# Shaping a minibinder for a Streptomyces YCII-related domain

Let's begin with a tyrosine. It sits on a strand of our target, a YCII-related domain-containing protein from Streptomyces, offering both a ring to lean against and a hydroxyl for hydrogen bonding.

Here is the target: MFLVHVPIRPRRPEAEIPDSAAELIALSCAGRDDFEHVSVHPHALPHPVIGFYVRAESLSEARAAALSLWRRASSNLVQLQGWEPLRAESPLFRPDLETGAP

And here is our starting minibinder, 94 residues long: LSSIYEKLEILDLSYDKKKKRLFIMIDFKYSEEEIRKYAKEIKEFFEKLAKKLPPDTEIIVGSGGGGGGEPLRFKIKELKPKEFVDKLLELKER

Backbone model:
Amino acid sequence: MFLVHVPIRPRRPEAEIPDSAAELIALSCAGRDDFEHVSVHPHALPHPVIGFYVRAESLSEARAAALSLWRRASSNLVQLQGWEPLRAESPLFRPDLETGAP
Amino acid sequence: LSSIYEKLEILDLSYDKKKKRLFIMIDFKYSEEEIRKYAKEIKEFFEKLAKKLPPDTEIIVGSGGGGGGEPLRFKIKELKPKEFVDKLLELKER
């Protein structure tokens, strides 16, 4: 099981993440065999983060699955159409990527 | 709950109320010795979860640093706090 973070950026300044976003995304993704769970971090900086918990054979496959799950959810949920995904990333960064935060 | 994040490097703690599932994603940067060192705090964390959540809640523990291995899955009612520590040590060794 992999955790994949998908940071999202608002397409418009007034875009909001619904309080039920995790539940709505989970319902949209429930038909996928690779989907386990979703978490939503609406106050993450610099961007909100969607956490996809996915079953996959590799991190590369898990990253592709997370973006595919986002595309599925955003196509079914008008509340998410105001948001664009930036990338699929591991929550574990190399130590040199963390050296800017003491 | 907040102090345990610093000691276990919890990457995510997420509850699915509908399915009664708690996901705990851990970065196992700590050695086996360090897990044993913090065993009291880990037991207390589990005891707090057991008080707050229904006893049929499934706990799912994954390794964030391990690259997607099989998570641990057990119900709160099935484990004593010491057994939770032993399960984390088992997951660390995989």

That tyrosine is the target's Y53, and the binder's first two strands meet it through D12, F23 and M25. Nearby, a glycine-rich binder loop pairs with the backbone of target M1. All the structures and binding changes we discuss are computed, and none has been checked by measurement. We compare each design with the best so far, our working design.

## D12N, R21L and K29R

On the binder's first strand, D12 touches target L3 and hydrogen-bonds to S39 and Y53. On its second, R21 forms a salt bridge with target E36, while loop residue K29 has no lasting partner.

This mutant should bind far less avidly than the working design. The binder shifts: N12 only grazes target L3, L21 loses contact, and R29 meets target F93. Losing two polar anchors is the likely cost.

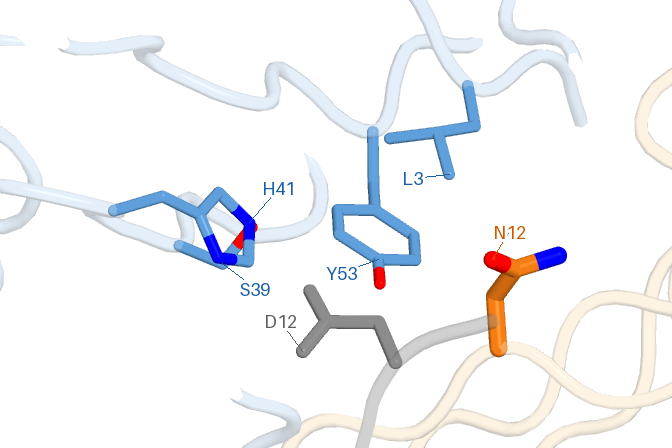
D12N beside target L3, S39, H41 and Y53, with the old side chain gray, the new one orange and target residues blue. Throughout, dashed lines are the polar contacts of just the one model drawn; the description keeps to bonds found in a majority of the models.

## S14L, G65I and G68I

The binder's S14, on the first strand, hydrogen-bonds to target H37. In the glycine loop, G65 is free and G68 bonds to target M1.

Our computational screen predicts much weaker binding. L14 lies against target Y53 and T99, both isoleucines merely brush the target, and binder D12 loses its bond to target S39. Leucine cannot replace serine's hydroxyl, which may unsettle the strand.

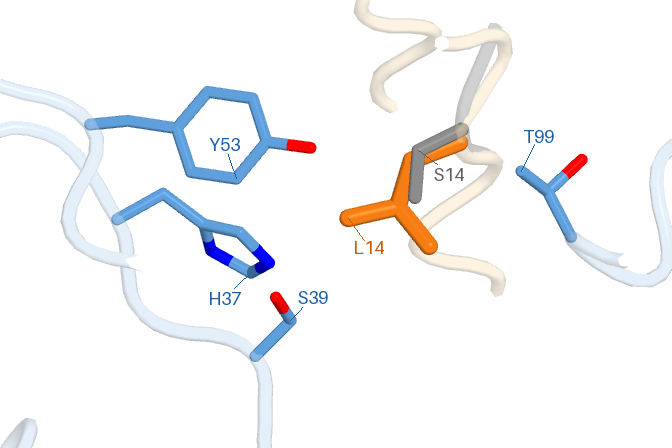
S14L with target H37, S39, Y53 and T99, the old binder overlaid on the new pose.

## Y15H and R21L

The binder's first-strand Y15 just reaches target H37, and R21 holds target E36 by both charge and backbone.

The model reports severely impaired binding, with no reliable placement of the binder. Both designs containing R21L fare badly, suggesting that leucine suits this acidic spot poorly, although we never see it alone.

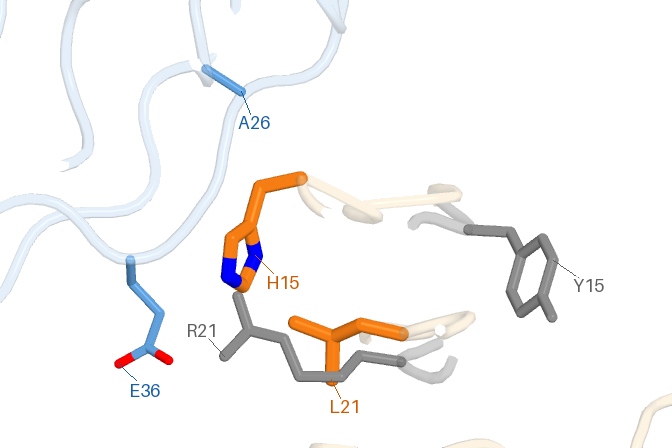
Y15H and R21L near target A26 and E36, overlaid on the earlier pose.

## D12N, S14R and K18N

Here three polar links change: binder D12 to target S39 and Y53, binder S14 to target H37, and the salt bridge from binder loop residue K18 to target E23.

Affinity is estimated to be far below the working design's. No dependable arrangement emerges, perhaps because too many orienting bonds are disturbed together.

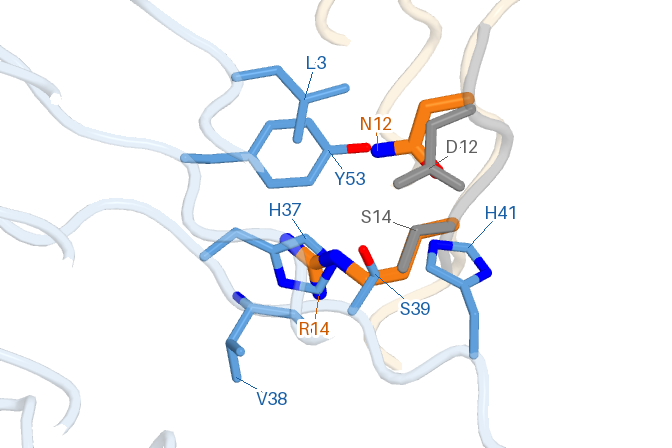
D12N and S14R near target H37, S39 and Y53, overlaid on the earlier pose.

## L11W, F23L and P71L

Now consider nonpolar contacts. The binder's first-strand L11 rests on target P91 and L92, its second-strand F23 on target M1, E36, H37 and Y53, and its loop residue P71 on target M1.

This variant is predicted to perform far worse, and its position is uncertain. All three replacements stay hydrophobic, so shape may be the problem.

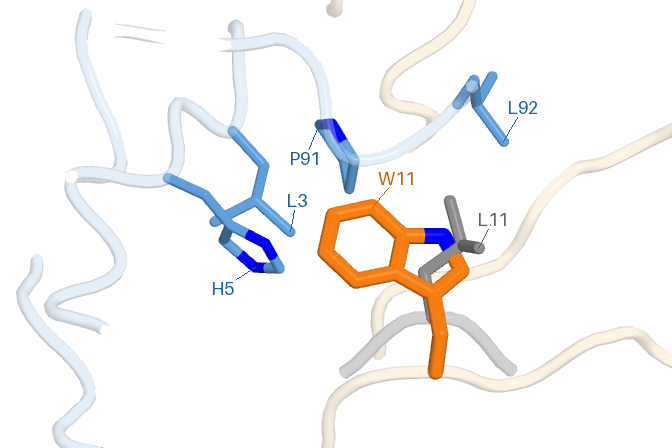
L11W near target L3, H5, P91 and L92, overlaid on the earlier pose.

## S14D and G69S

Binder S14 bonds to target H37, while binder G69, in the glycine loop, pairs backbone to backbone with target M1.

The mutant should bind less avidly. Yet both bonds survive, and D14 also touches target S39, so the contacts don't explain the decline.

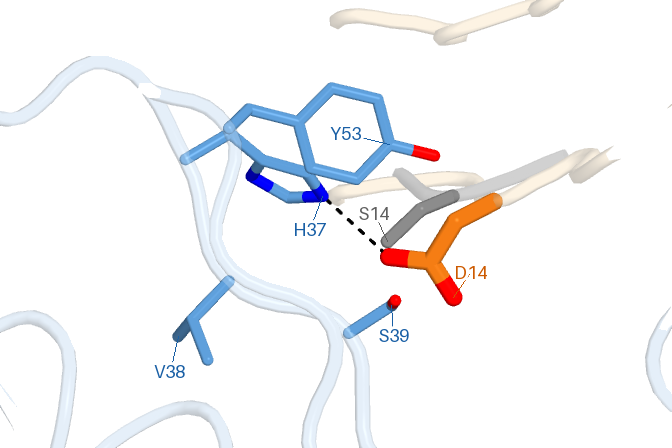
S14D with target H37, V38, S39 and Y53.

## M25S, K29N and G65F

The binder's second-strand M25 nestles against target M1, L3 and Y53. Its loop residues K29 and G65 make no sustained contact.

The screen predicts a large loss of binding. The binder docks differently, with S25 hydrogen-bonded to target Y53 and the backbone of F65 to target H5. Serine is probably too small and polar to fill methionine's place.

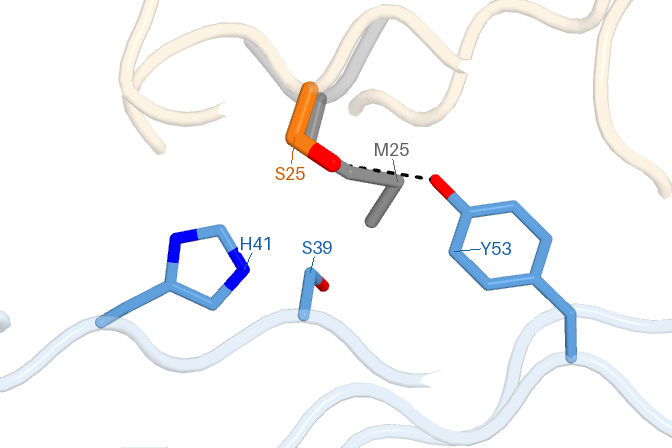
M25S with target S39, H41 and Y53, the old binder overlaid on the new pose.

## K18R, F23L and R73A

Binder K18 pairs with target E23, and binder F23 covers the patch around target Y53. The binder's fourth-strand R73 forms a salt bridge with target E36, close to the like-charged target R55.

The model returns impaired binding. R18 only skims target L27, A73 disengages, and L23 retains target M1, H37 and Y53. Two lost salt bridges could account for this, though the missing ring may contribute.

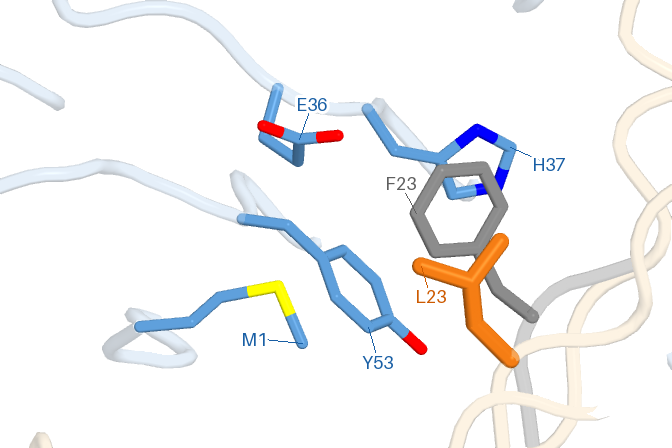
F23L with target M1, E36, H37 and Y53.

## S14P and F23Y

Both binder residues meet target H37, S14 by a hydrogen bond and F23 by packing.

Estimated affinity falls far below the working design's, and no convincing pose appears. Proline may distort the first strand, or tyrosine's extra hydroxyl may lack room.

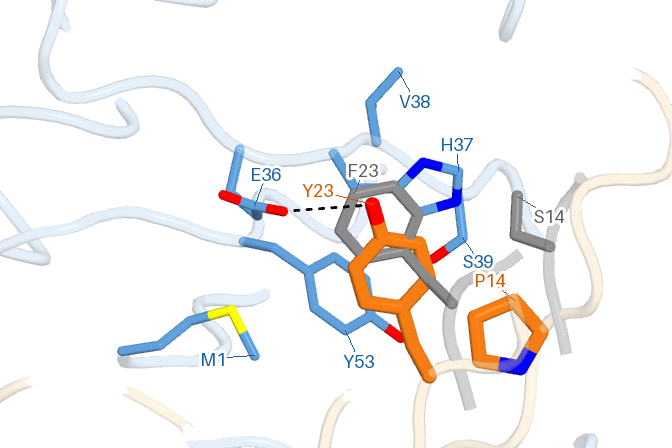
F23Y and S14P with target M1, E36, H37 and Y53.

## D12N and G69E

We return to binder D12, bonded to target S39 and Y53, and binder G69, paired with target M1.

This variant is expected to perform worse. N12 keeps its packing and bonds to target S39 and H41, while E69 preserves the backbone link. With contacts so similar, charge may matter, whether removed at 12 or added at 69.

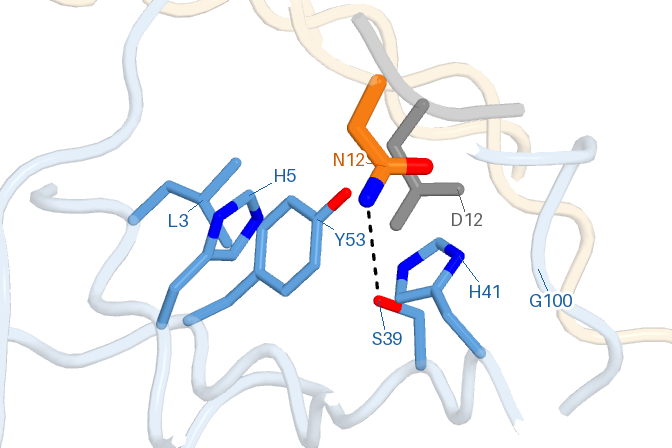
D12N with target L3, S39, H41 and Y53.

## E9Y and L13I

Neither the binder's loop residue E9 nor its first-strand L13 consistently touches the target.

The mutant should bind more avidly, and it becomes our working design. I13 rests on target A101 and P102, and Y9 grazes target F93. Binder E6 and L11 also reach F93, and binder D12 gains a bond to target H5. Isoleucine favors strands and may help seat the target's tail, but we cannot divide the credit between these mutations.

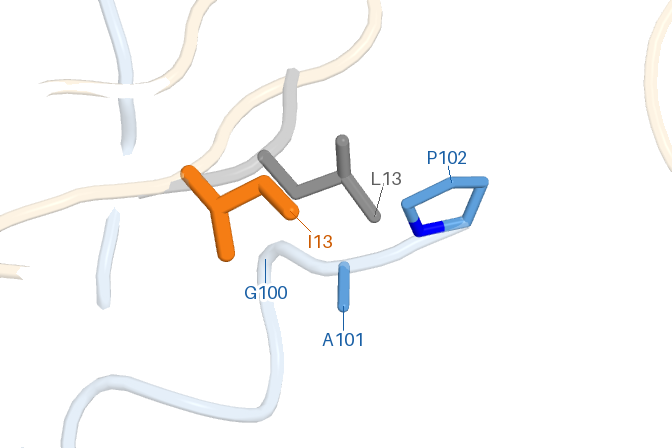
L13I with target G100, A101 and P102.

## S14P, K52R and L53I

Binder S14 now touches target S39 as well as bonding to H37. The binder's second-helix K52 brushes target P102, on which its loop residue L53 rests.

Our screen predicts sharply weakened binding. R52 bonds to the backbone of target P102 and I53 stays against it. P14 touches target H37 and Y53 without the hydrogen bond, and binder L11 and D12 lose contacts, suggesting a disturbed first strand.

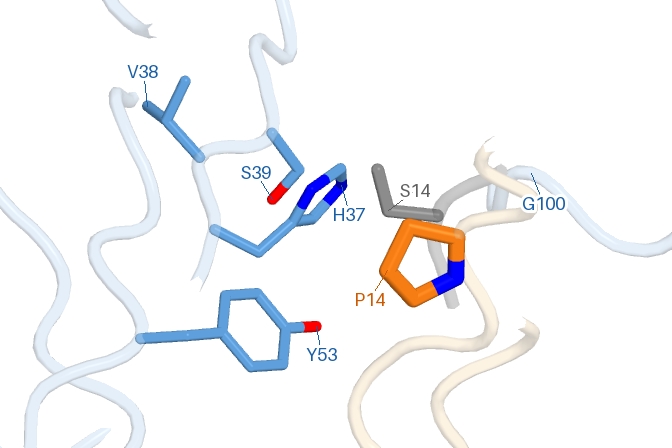
S14P with target H37, S39 and Y53.

## E6F, K52F and G69Y

The binder's first-helix E6 leans on target F93, its K52 grazes target P102, and its G69 pairs with target M1.

The model indicates greatly impaired binding. Y69 keeps the backbone bond, but neither phenylalanine engages, and binder I13 leaves target A101. A looser hold on the target's tail may be responsible.

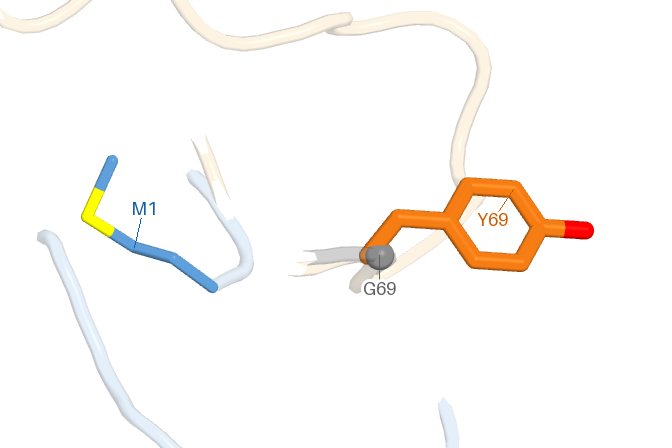
G69Y with target M1.

## E6D and F23E

Binder E6 touches target F93, while binder F23 lies across target M1, E36, H37 and Y53.

Affinity is estimated to be much lower, and the binder finds no trustworthy placement. Exchanging a ring for a negative charge beside target E36 plausibly removes packing and adds repulsion.

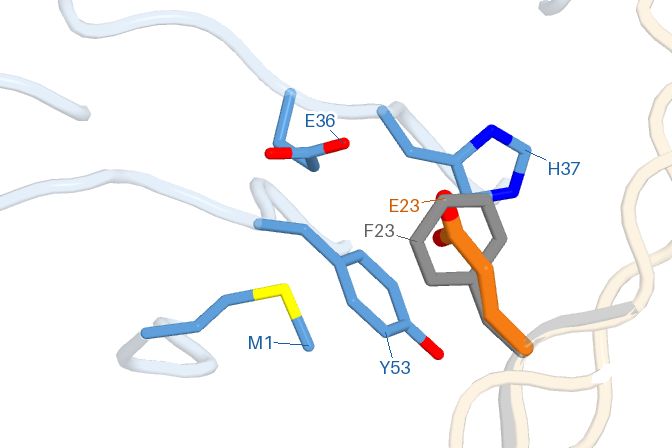
F23E near target M1, E36, H37 and Y53, overlaid on the earlier pose.

## Y38F, G64Q and G69I

The binder's second-helix Y38 has no regular target partner. In its glycine loop, G64 skims target P91 and G69 bonds to target M1.

This variant is predicted to perform better, so all three mutations join the working design. Q64 hydrogen-bonds to the backbone of target L3 and fits against L3 and P91. I69 keeps the backbone bond, F38 stays out of contact, and binder M25 gains target F2. Glutamine's reach and amide offer a plausible explanation, though no design isolates it.

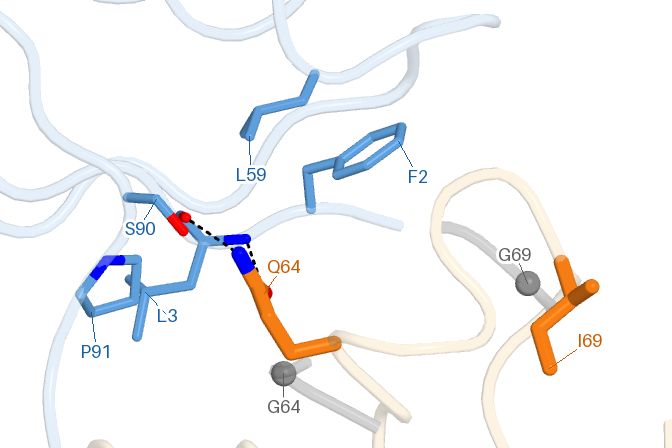
G64Q and G69I with target F2, L3, L59, S90 and P91.

## K17L, F23V and Q64V

The binder's loop residue K17 is unengaged. Its F23 covers target M1, H37 and Y53, and its Q64 holds target L3 and P91.

The mutant should bind far less avidly. L17 remains unengaged, V23 loses target M1, and V64 retains only target P91. Valine seems too short at both positions, and its side chain cannot hydrogen-bond.

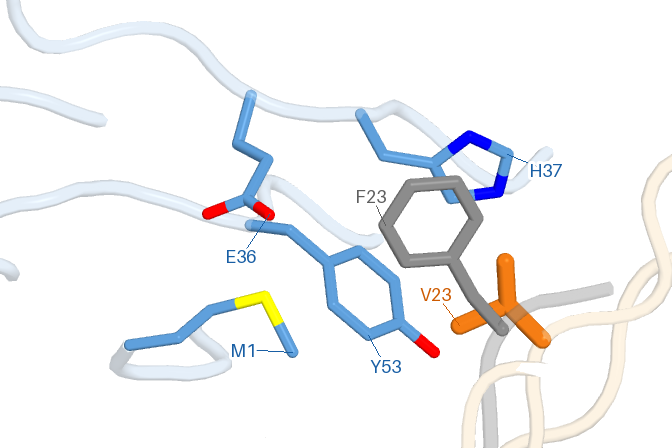
F23V with target M1, E36, H37 and Y53.

## S2Y, D12N and L53I

The binder's first-helix S2 has no stable contact. Its D12 now bonds to target S39 and H41, and its L53 rests on target P102.

The screen predicts a steep drop in binding. Y2 finds no partner, N12 only brushes the aspartate's former neighbors, and I53 releases target P102. Asparagine kept hydrogen bonds in an earlier design, so weaker packing on the tail may share the blame.

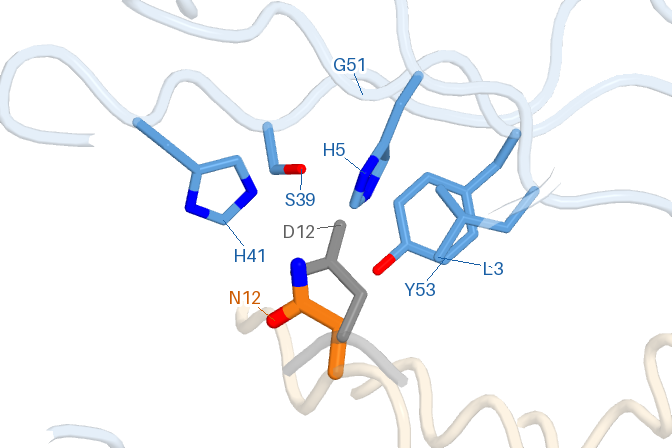
D12N with target L3, S39, H41 and Y53.

## S14I and K52T

Binder S14 bonds to target H37, and binder K52 lightly touches target P102.

Estimated affinity is far lower than the working design's. I14 meets target S39 instead, T52 loses contact, and binder D12 loses its bonds to target S39 and H41. A bulky nonpolar group at 14 probably disrupts this polar network.

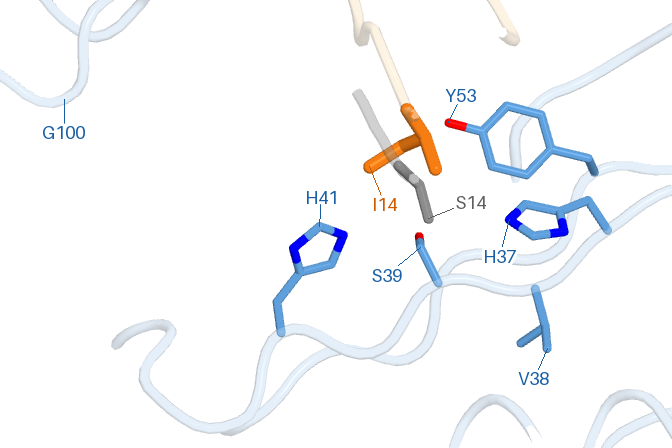
S14I with target H37, S39, H41 and Y53.

## What this target asks of a binder

The best design overall carries E9Y, L13I, Y38F, G64Q and G69I. It is predicted to bind better than the start, with a confidently modelled interface.

Here is its sequence: LSSIYEKLYILDISYDKKKKRLFIMIDFKYSEEEIRKFAKEIKEFFEKLAKKLPPDTEIIVGSQGGGGIEPLRFKIKELKPKEFVDKLLELKER

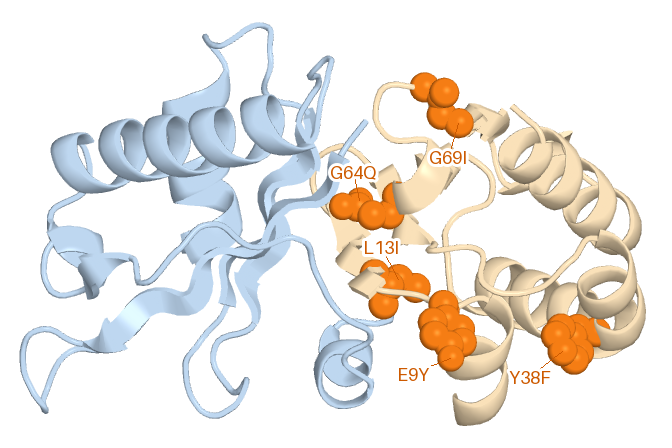
The final complex, with the target pale blue, the binder pale orange and side chains that differ from the start as orange spheres.

So what do we take away? Mutations always came in groups, so each lesson is an inference. The predictions favor small polar residues on the binder's first strand: aspartate at 12 facing target S39 and H41, and serine at 14 facing target H37. Beside them, they favor phenylalanine at 23 and methionine at 25, covering target M1 and our tyrosine, Y53.

Around that center, they favor nonpolar or aromatic side chains at binder positions 9, 11, 13 and 53, against the target's tail from P91 to P102. In the binder's glycine loop, they favor glutamine at 64, reaching target L3, while position 69 holds target M1 through its backbone. They also favor keeping the binder's basic K18, R21 and R73, of which K18 and R73 pair with target E23 and E36 in the final model.

Finally, the predictions argue against asparagine at binder position 12, proline, bulk or charge at 14, serine at 25, and every replacement tried for the phenylalanine at 23.